User: What surface does this 82-residue minibinder cover on its target, an aspartyl protease from Candidatus Bathyarchaeota archaeon?

Target sequence: MGHIWVNVKLLNPKTGGEIETKALIDTGATYTVVPVEIARKLGLENLGFVDVKTASGSERLWESEVRIRMFDRERSSPILVSEKIDVLLIGVVTLEILRLKVDPTTGIVEELPLLLYTVYIRG

Starting binder: SEQERQLRAFLREMRRIFRRYRRELSQKSTNKEYRKVFWYYQVEVVATRRRFVKNLTEEEQRGYNEIFDYFLDEFSEAVDNA

Structure prediction before any mutation:
């Protein structure tokens, strides 16, 4: 599988922290995983812990959130913070939140259209 | 039509999720707690949209995307103002 690298901006409005970095798109991962050094530089808050299972055992990651900007789209996203990676991994939840689509065979990242009008709620 | 019925079903589900998480938010008192509620809300609405649009074309997804964006942005604002 080809590796898809994208430029992203991570922002924490509460601290004013901003970091521009390259991230690896991982469509096999549910959650975006942020290296702990980046999370600390941004001042991201630890919201709790989750244990994940890997081939090598168990790893405890912390839950956090960060504003993520890529391809001129910017939203807050849930993330996990890991002490065991040094590269930002973008998972499916973040891609869906930003409404970005990845073609897994070509590695092309496509932007889905944004709509300009208000959604009616009639029930 | 079946298409209209499915879109209304998605709208109802998103409204149900929104109201449930608004209730959870009202039971909290710290910013950390508010952000944790938002963390799980985002995951749930993403999962819900994926279930409804699984086999739909990009064109067929437009109404779902509008509803999704609305509820995501509305809850984000609610958390910011909590």
């Amino acid at each position: 599988m080809g590796h898809i690298w994208v430029n992203v901006k991570l922002l924490n409005p509460k601290t004013g922290g901003e970091i521009e970095t390259k991230a690896l798109i991982d469509t096999g991962a549910t959650y975006t995983v942020v290296p702990v050094e980046i999370a600390r530089k941004l001042g991201l808050e630890n919201l709790g812990f989750v244990d994940v299972k890997t081939a090598s055992g168990s790893e405890r990651l912390w839950e956090s959130e960060v504003r993520i900007r890529m391809f001129d789209r910017e939203r807050s996203s849930p993330i996990l913070v890991s002490e065991k990676i040094d590269v930002l991994l973008i998972g499916v939840v973040t891609l869906e939140i930003l409404r970005l689509k990845v073609d897994p065979t070509t590695g092309i990242v496509e932007e889905l259209p944004l709509l300009l009008y208000t959604v009616y709620i009639r029930g | 039509s079946e298409q209209e019925r499915q879109l209304r079903a998605f709208l109802r589900e998103m409204r149900r999720i929104f109201r449930r998480y608004r209730r959870e938010l009202s039971q909290k008192s710290t910013n950390k707690e508010y952000r944790k509620v938002f963390w799980y809300y985002q995951v749930e609405v993403v999962a819900t949209r994926r279930r409804f649009v699984k086999n739909l074309t990009e064109e067929e997804q437009r109404g779902y995307n509008e509803i999704f964006d609305y509820f995501l942005d509305e809850f984000s604002e609610a958390v910011d103002n909590a």

Expert: Its second and third helices cover a hydrophobic patch formed by target Y31, P78, V93 and I97. Around the patch lie the target's acidic E63, E65 and E96 and basic R75 and R99. All structures and binding effects discussed here are computed predictions rather than measurements.

User: What does the first trial, L11D in helix 1, do?

Expert: Binder L11 has no lasting contact with the target. Predicted affinity increases, and L11D enters the working design. The aspartate has no lasting contact either. Binder F68 gains packing against target R99 while binder R49 loses its salt bridge to target E96, so the contacts leave the gain unexplained.

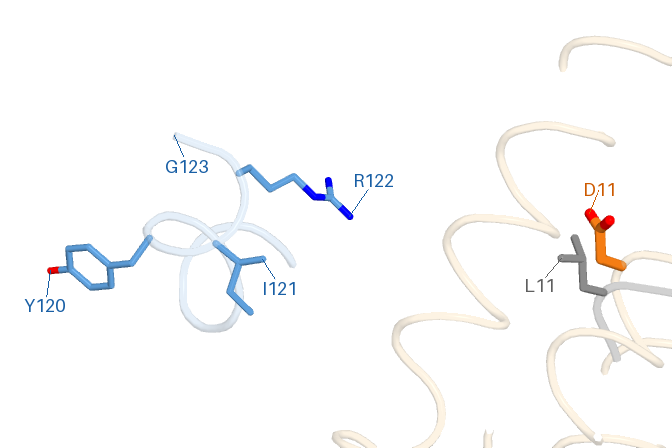
L11D with target Y120, I121 and R122, showing the old side chain in gray, the new in orange and target residues in blue. Throughout, dashed lines are the polar contacts of just the one model drawn; the text counts only contacts that most of the models share.

User: What about V46N in helix 2?

Expert: Binder V46 rests against target V93, E96 and I97. Predicted affinity decreases sharply, so valine stays. Asparagine hydrogen-bonds to target E96 but leaves I97. A polar amide probably costs too much to bury beside this hydrophobic patch.

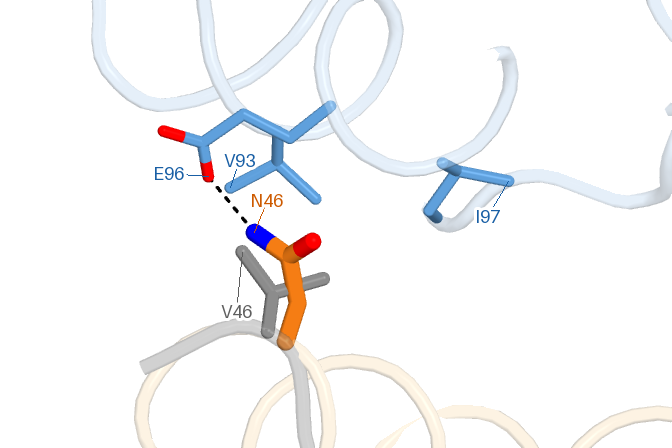
V46N with target V93, E96 and I97.

User: And R62F in helix 3?

Expert: Binder R62 lies against target Y117. The variant is a poorer predicted binder and is dropped. Phenylalanine keeps that contact and adds target P113 and L114. The extra packing does not explain a loss, though a rigid ring may fit awkwardly here.

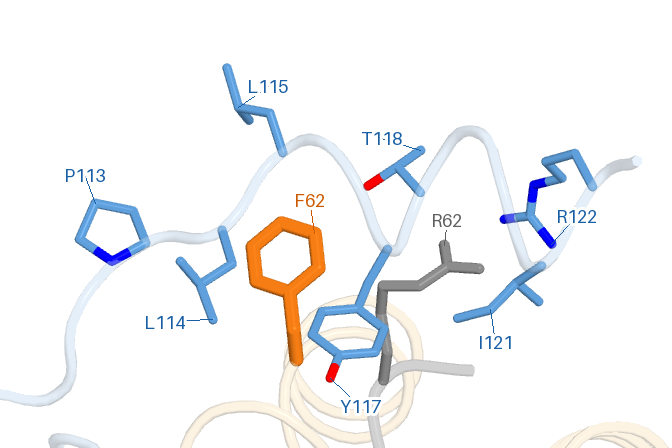
R62F with target P113, L114 and Y117.

User: How do F38H, E58D, F68Y and D73S fare together?

Expert: Binder F38 touches target S76, and binder F68 touches target E96, I97 and R99. Binder E58 and D73 form salt bridges with target K101 and R75, respectively. A large predicted loss rules the set out. The binder shifts, both bridges disappear, its H38 grazes target Y120 and its Y68 moves to target L115. Lost charge pairing and packing may both contribute.

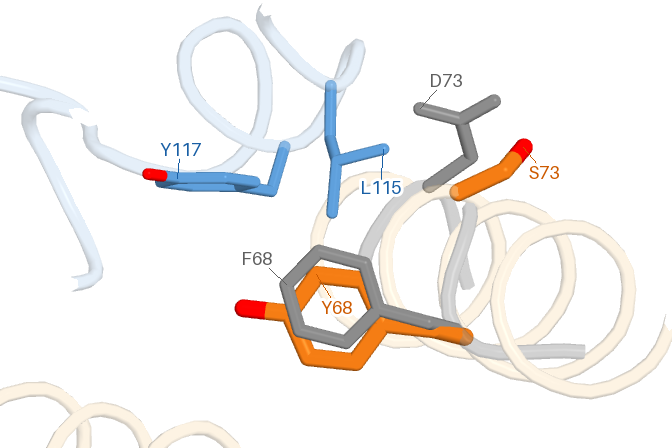
F68Y and D73S with target L115 and Y117, the old binder overlaid on the new pose.

User: What happens with F38M, V43I, E59F and E66V?

Expert: Binder F38 meets target S76 and binder V43 meets target Y31, while neither glutamate has a stable partner. The modelled interface deteriorates, and the set is dropped. Isoleucine adds target P78 and V93, and valine reaches target L115 and Y117, but methionine only brushes target E65. Binder F59 finds no partner, perhaps leaving a greasy ring exposed.

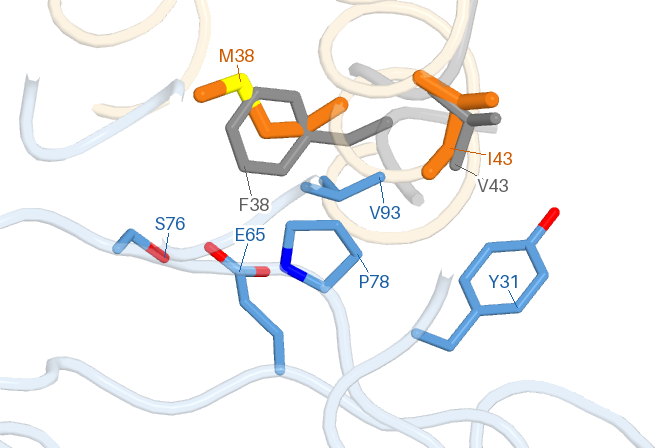
V43I and F38M with target Y31, E65, S76, P78 and V93.

User: What does R50F do in helix 2?

Expert: Binder R50 forms a salt bridge with target E96. The result is a far poorer predicted binder, so arginine stays. Phenylalanine hardly reaches that glutamate, and binder F68 loses its packing on target I97 and R99. The charge pair probably helps seat this end of the helix.

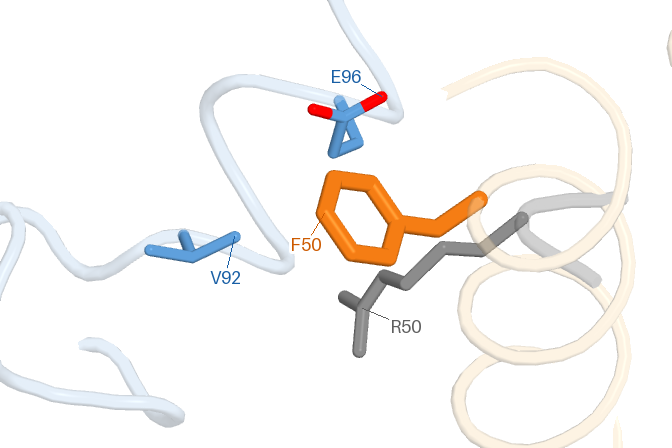
R50F with target V92 and E96.

User: And K32Y, R35H, V46Y and R62E together?

Expert: Binder K32 contacts target E45, L47 and the N46 backbone, and binder R35 touches target L47 and pairs with E65. Binder V46 sits on target V93, E96 and I97, and binder R62 on target Y117. Predicted affinity decreases greatly, and the set is rejected. The binder cannot be placed reliably, so there are no new contacts to interpret.

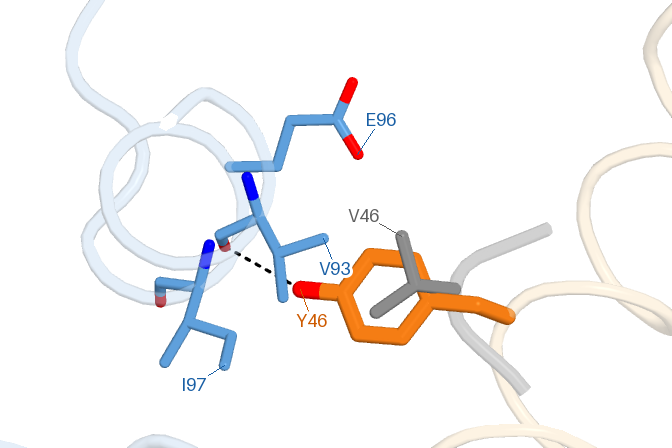
V46Y with target V93, E96 and I97.

User: What comes of Q42Y, V43I, E58A and E59A?

Expert: Binder Q42 hydrogen-bonds to the target's S76 backbone and touches its P78. Binder V43 meets target Y31, binder E58 pairs with target K101, and binder E59 has no steady partner. The predicted loss is large, and nothing is kept. Tyrosine retains the glutamine's contacts and adds target I97, isoleucine adds target P78, and neither alanine engages. Losing the bridge to target K101 may matter, though this trial cannot isolate it.

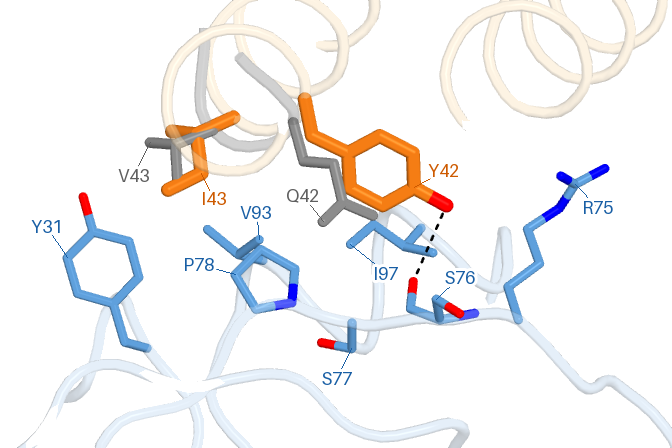
Q42Y and V43I with target Y31, S76, P78 and I97.

User: How about R35I, Q42F, V46L and L72K?

Expert: In order, the old residues touch target L47 and E65; S76 and P78; V93, E96 and I97; and R75 and I97. This much poorer predicted binder is discarded. Its placement is too uncertain to reveal contacts, but removing a salt bridge and putting lysine beside target I97 are plausible costs.

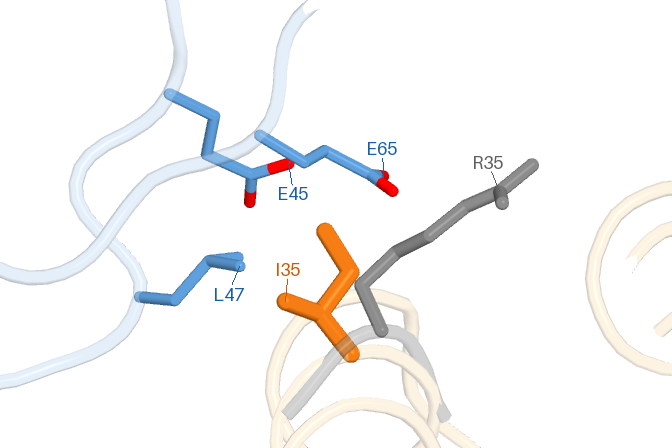
R35I with target E45, L47 and E65, the variant overlaid on the earlier design's pose.

User: What do F38R and Y40R do in helix 2?

Expert: Binder F38 lies on target S76, and binder Y40 packs against and hydrogen-bonds to target E63. Predicted affinity decreases, so neither change stays. Binder R38 pairs with target E65, but binder R40 finds no partner, and binder W39 loses target S64, I79 and L80. The new salt bridge may not repay the disturbed packing next door.

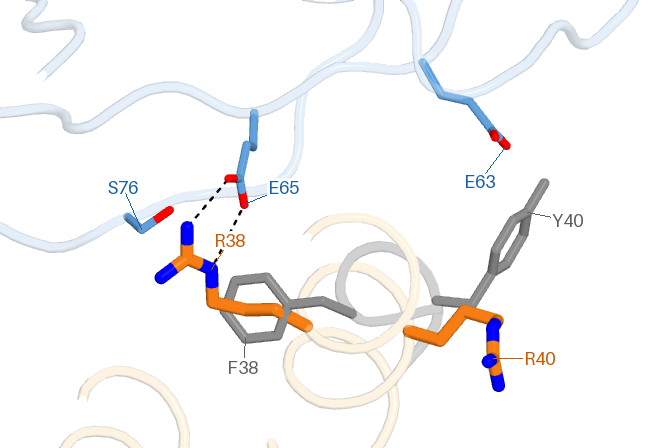
F38R and Y40R with target E63, E65 and S76.

User: And N65P in helix 3?

Expert: Binder N65 leans on target R99. Predicted affinity is essentially unchanged, and the working design keeps asparagine. Proline only skims that arginine. It usually strains a helix, but here contacts gained and lost elsewhere may roughly balance.

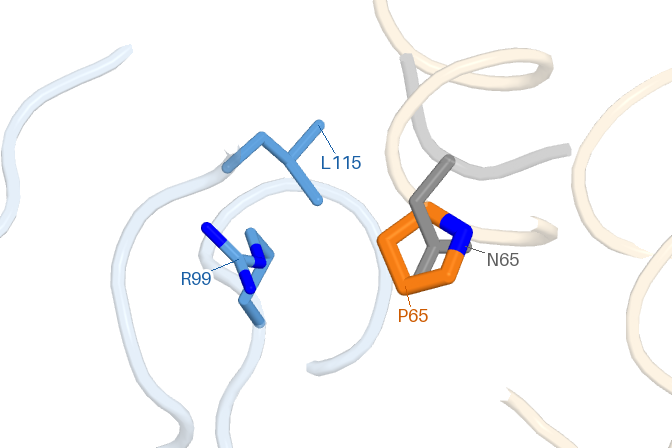
N65P with target R99 and L115.

User: What about F38H with V43L?

Expert: Binder F38 touches target S76, and binder V43 touches only target Y31. The modelled interface improves, and both changes join the working design. Histidine hydrogen-bonds to target E65, while leucine spans target Y31, P78 and V93. A polar partner for the acidic rim and fuller coverage of the patch probably outweigh the hydrogen bonds that binder W39 and Y40 lose, although neither change can be credited alone.

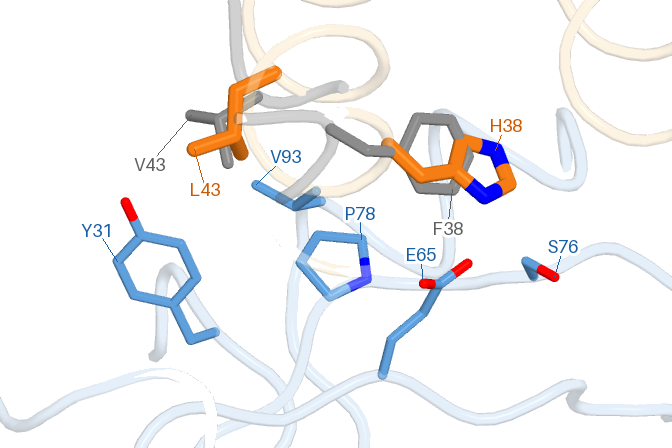
V43L and F38H with target Y31, E65, S76, P78 and V93.

User: How do N31D and E66A compare with that design?

Expert: Binder N31 hydrogen-bonds to target E45, and binder E66 has no regular partner. Predicted affinity holds about level, and neither is adopted. Alanine meets target L115. Aspartate pairs with target K14 but sits near the like-charged E45, so attraction and repulsion may cancel.

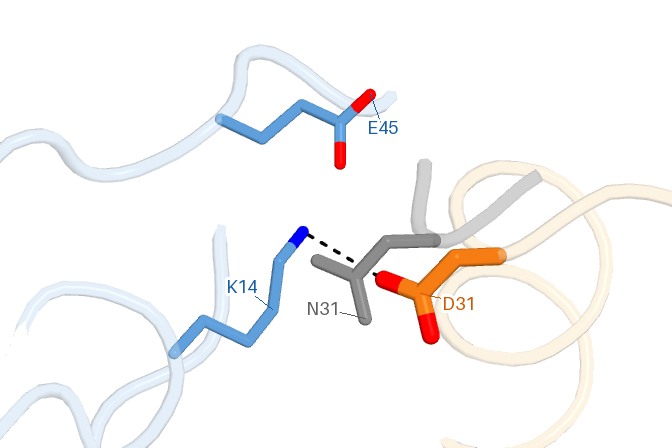
N31D with target K14 and E45.

User: What follows from W39F, Q42L, R62A and E66G?

Expert: Binder W39 covers target Y31, E63 and P78. Binder Q42 bonds to the target's S76 backbone and touches its P78 and I97, while binder R62 and E66 have no steady partners at this point. There is a predicted gain, and the whole set is carried forward. Phenylalanine lies on target L47, E63 and P78, and leucine on target S76, S77, P78 and I97. Alanine meets target Y120, and glycine brushes target L115 and Y117.

Leucine plausibly suits the nonpolar patch. The smaller helix 3 residues may also let the target's C-terminal helix approach, since binder I67 and Y70 now reach target Y117. The individual contributions remain unresolved.

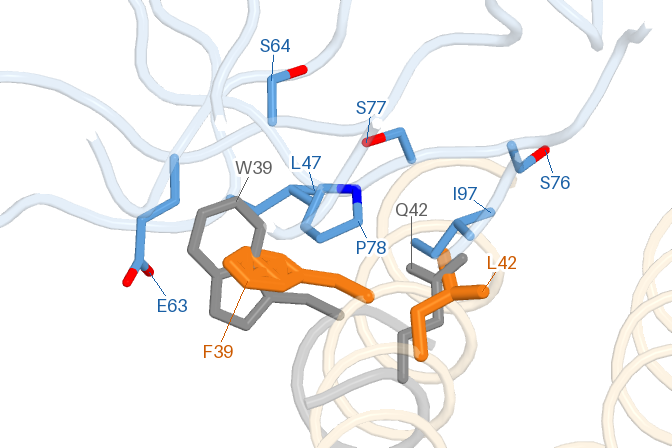
W39F and Q42L with target L47, E63, S76, P78 and I97.

User: And Y70D with F71Q in helix 3?

Expert: Both binder rings rest on target Y117. The modelled interface is about as good as before, and the working design stands. Neither replacement holds a target contact, which suggests that these ring contacts contribute little.

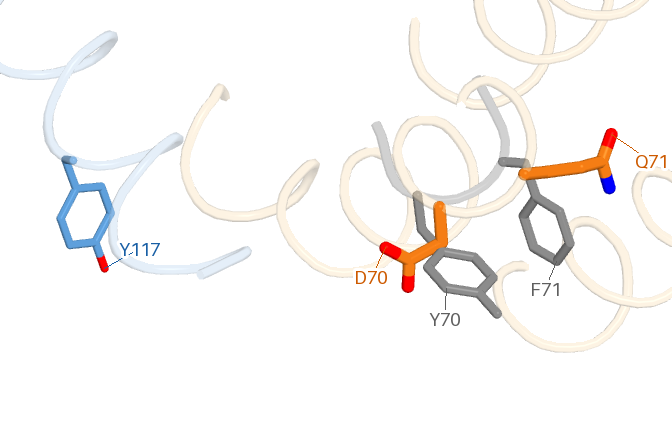
Y70D and F71Q with target Y117.

User: What about F39H, L42I, Y70D and L72F?

Expert: In order, the old residues touch target L47, E63 and P78; S76 through P78 and I97; Y117; and R75 and I97. The modelled interface deteriorates markedly, and the set is dropped. The binder shifts, with histidine bonding to target E65, aspartate bonding to target Y120 and binder F72 keeping its predecessor's partners. Isoleucine retains only target I97. Thinner hydrophobic packing at binder positions 39 and 42 is a likely contributor.

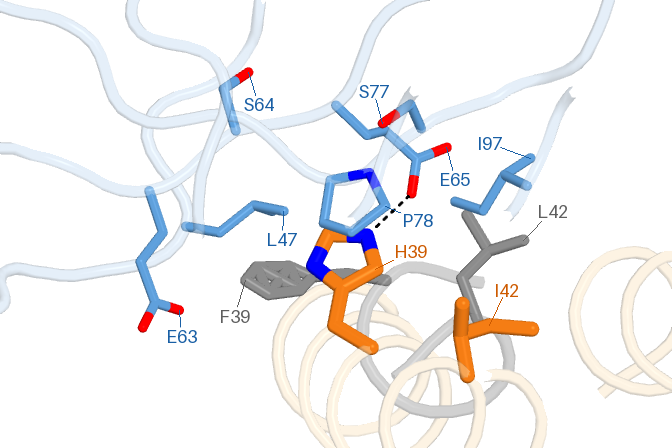
F39H and L42I with target L47, E63, E65, P78 and I97.

User: How do R35T and N65Q fare?

Expert: Binder R35 stretches along target P13, E45 and L47 and pairs with E65, while binder N65 touches target R99. A predicted loss leaves both in place. Glutamine adds a hydrogen bond to target R99. Threonine touches target L47 and E65, but its lack of arginine's charge and reach may outweigh that bond.

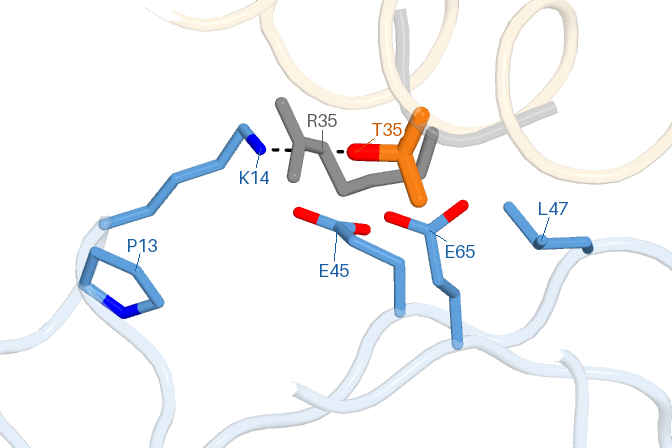
R35T with target P13, E45, L47 and E65.

User: What happens with L43W, A62I, N65W and F68Y?

Expert: In order, the old residues meet target Y31 and P78; Y120; R99; and I97 and R99. Predicted affinity decreases, so none is kept. Binder W43 adds target V93, binder I62 moves to target P113 through L115, and binder W65 adds target E96, L112 and L114. However, binder Y68 only grazes target E96 and I97, and binder L42 loses target I97. The added bulk may prop the helices away from that residue.

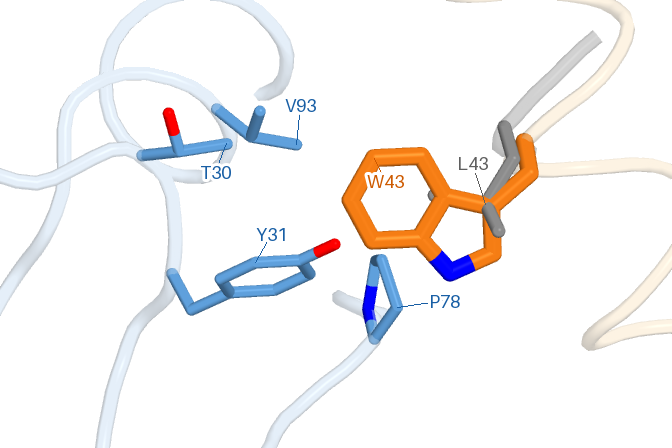
L43W with target Y31, P78 and V93.

User: And K36R with G63A?

Expert: Binder K36 lightly contacts target L47, as binder G63 does target Y120. Predicted affinity scarcely moves, and the changes are left out. Arginine packs against target L47 and bonds to its backbone, and alanine settles on target Y120. These edge contacts apparently add little.

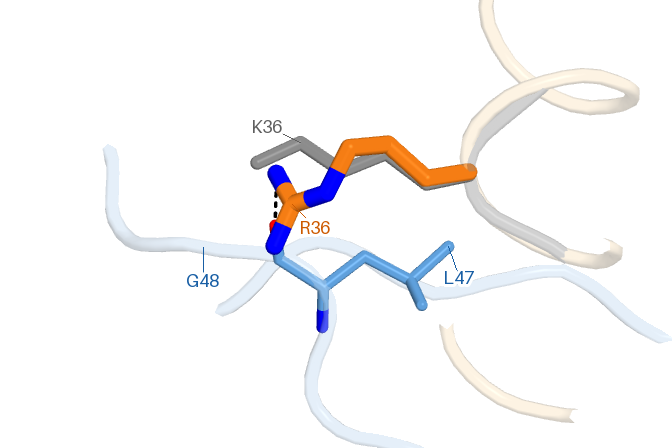
K36R with target L47 and G48.

User: Which design is best overall?

Expert: The working design, carrying L11D, F38H, W39F, Q42L, V43L, R62A and E66G, is a far better predicted binder than the start. Its interface is modelled confidently, and binder D11 and R15 now hydrogen-bond to target Y117.

Final binder: SEQERQLRAFDREMRRIFRRYRRELSQKSTNKEYRKVHFYYLLEVVATRRRFVKNLTEEEQAGYNGIFDYFLDEFSEAVDNA

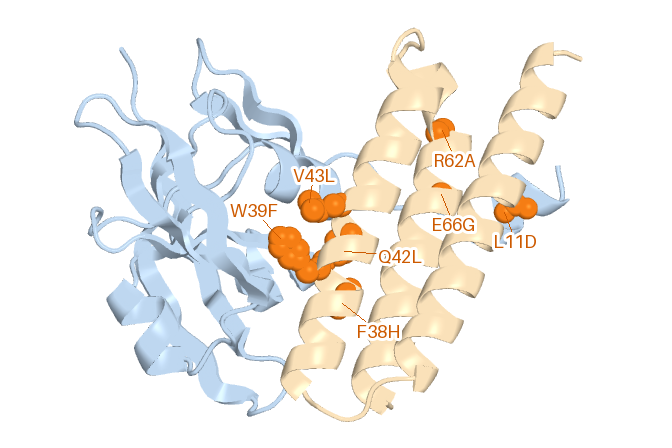
The final complex, with the target pale blue, the binder pale orange and side chains that differ from the start as orange spheres.

User: What does this target want from a binder?

Expert: The predictions favor a hydrophobic center, with binder F39, L42, L43, V46, F68 and L72 covering target L47, Y31, P78 and I97. Around it they favor complementary polar groups: binder R35 and H38 at target E65, binder R50 at target E96, binder E58 at target K101, and binder D69 and D73 at target R75. They also favor aspartate at binder position 11 and, as part of a combined change, small residues at 62 and 66.

The clearest things to avoid, each seen in isolation, are asparagine at binder position 46 and phenylalanine at 50 or 62. Combined changes also caution against removing the salt bridges of binder R35, E58 and D73, or putting tyrosine at binder position 68. Extra contacts alone do not ensure a predicted gain, and the predictions favor side chains that fit the patch while preserving the charge pairs around it.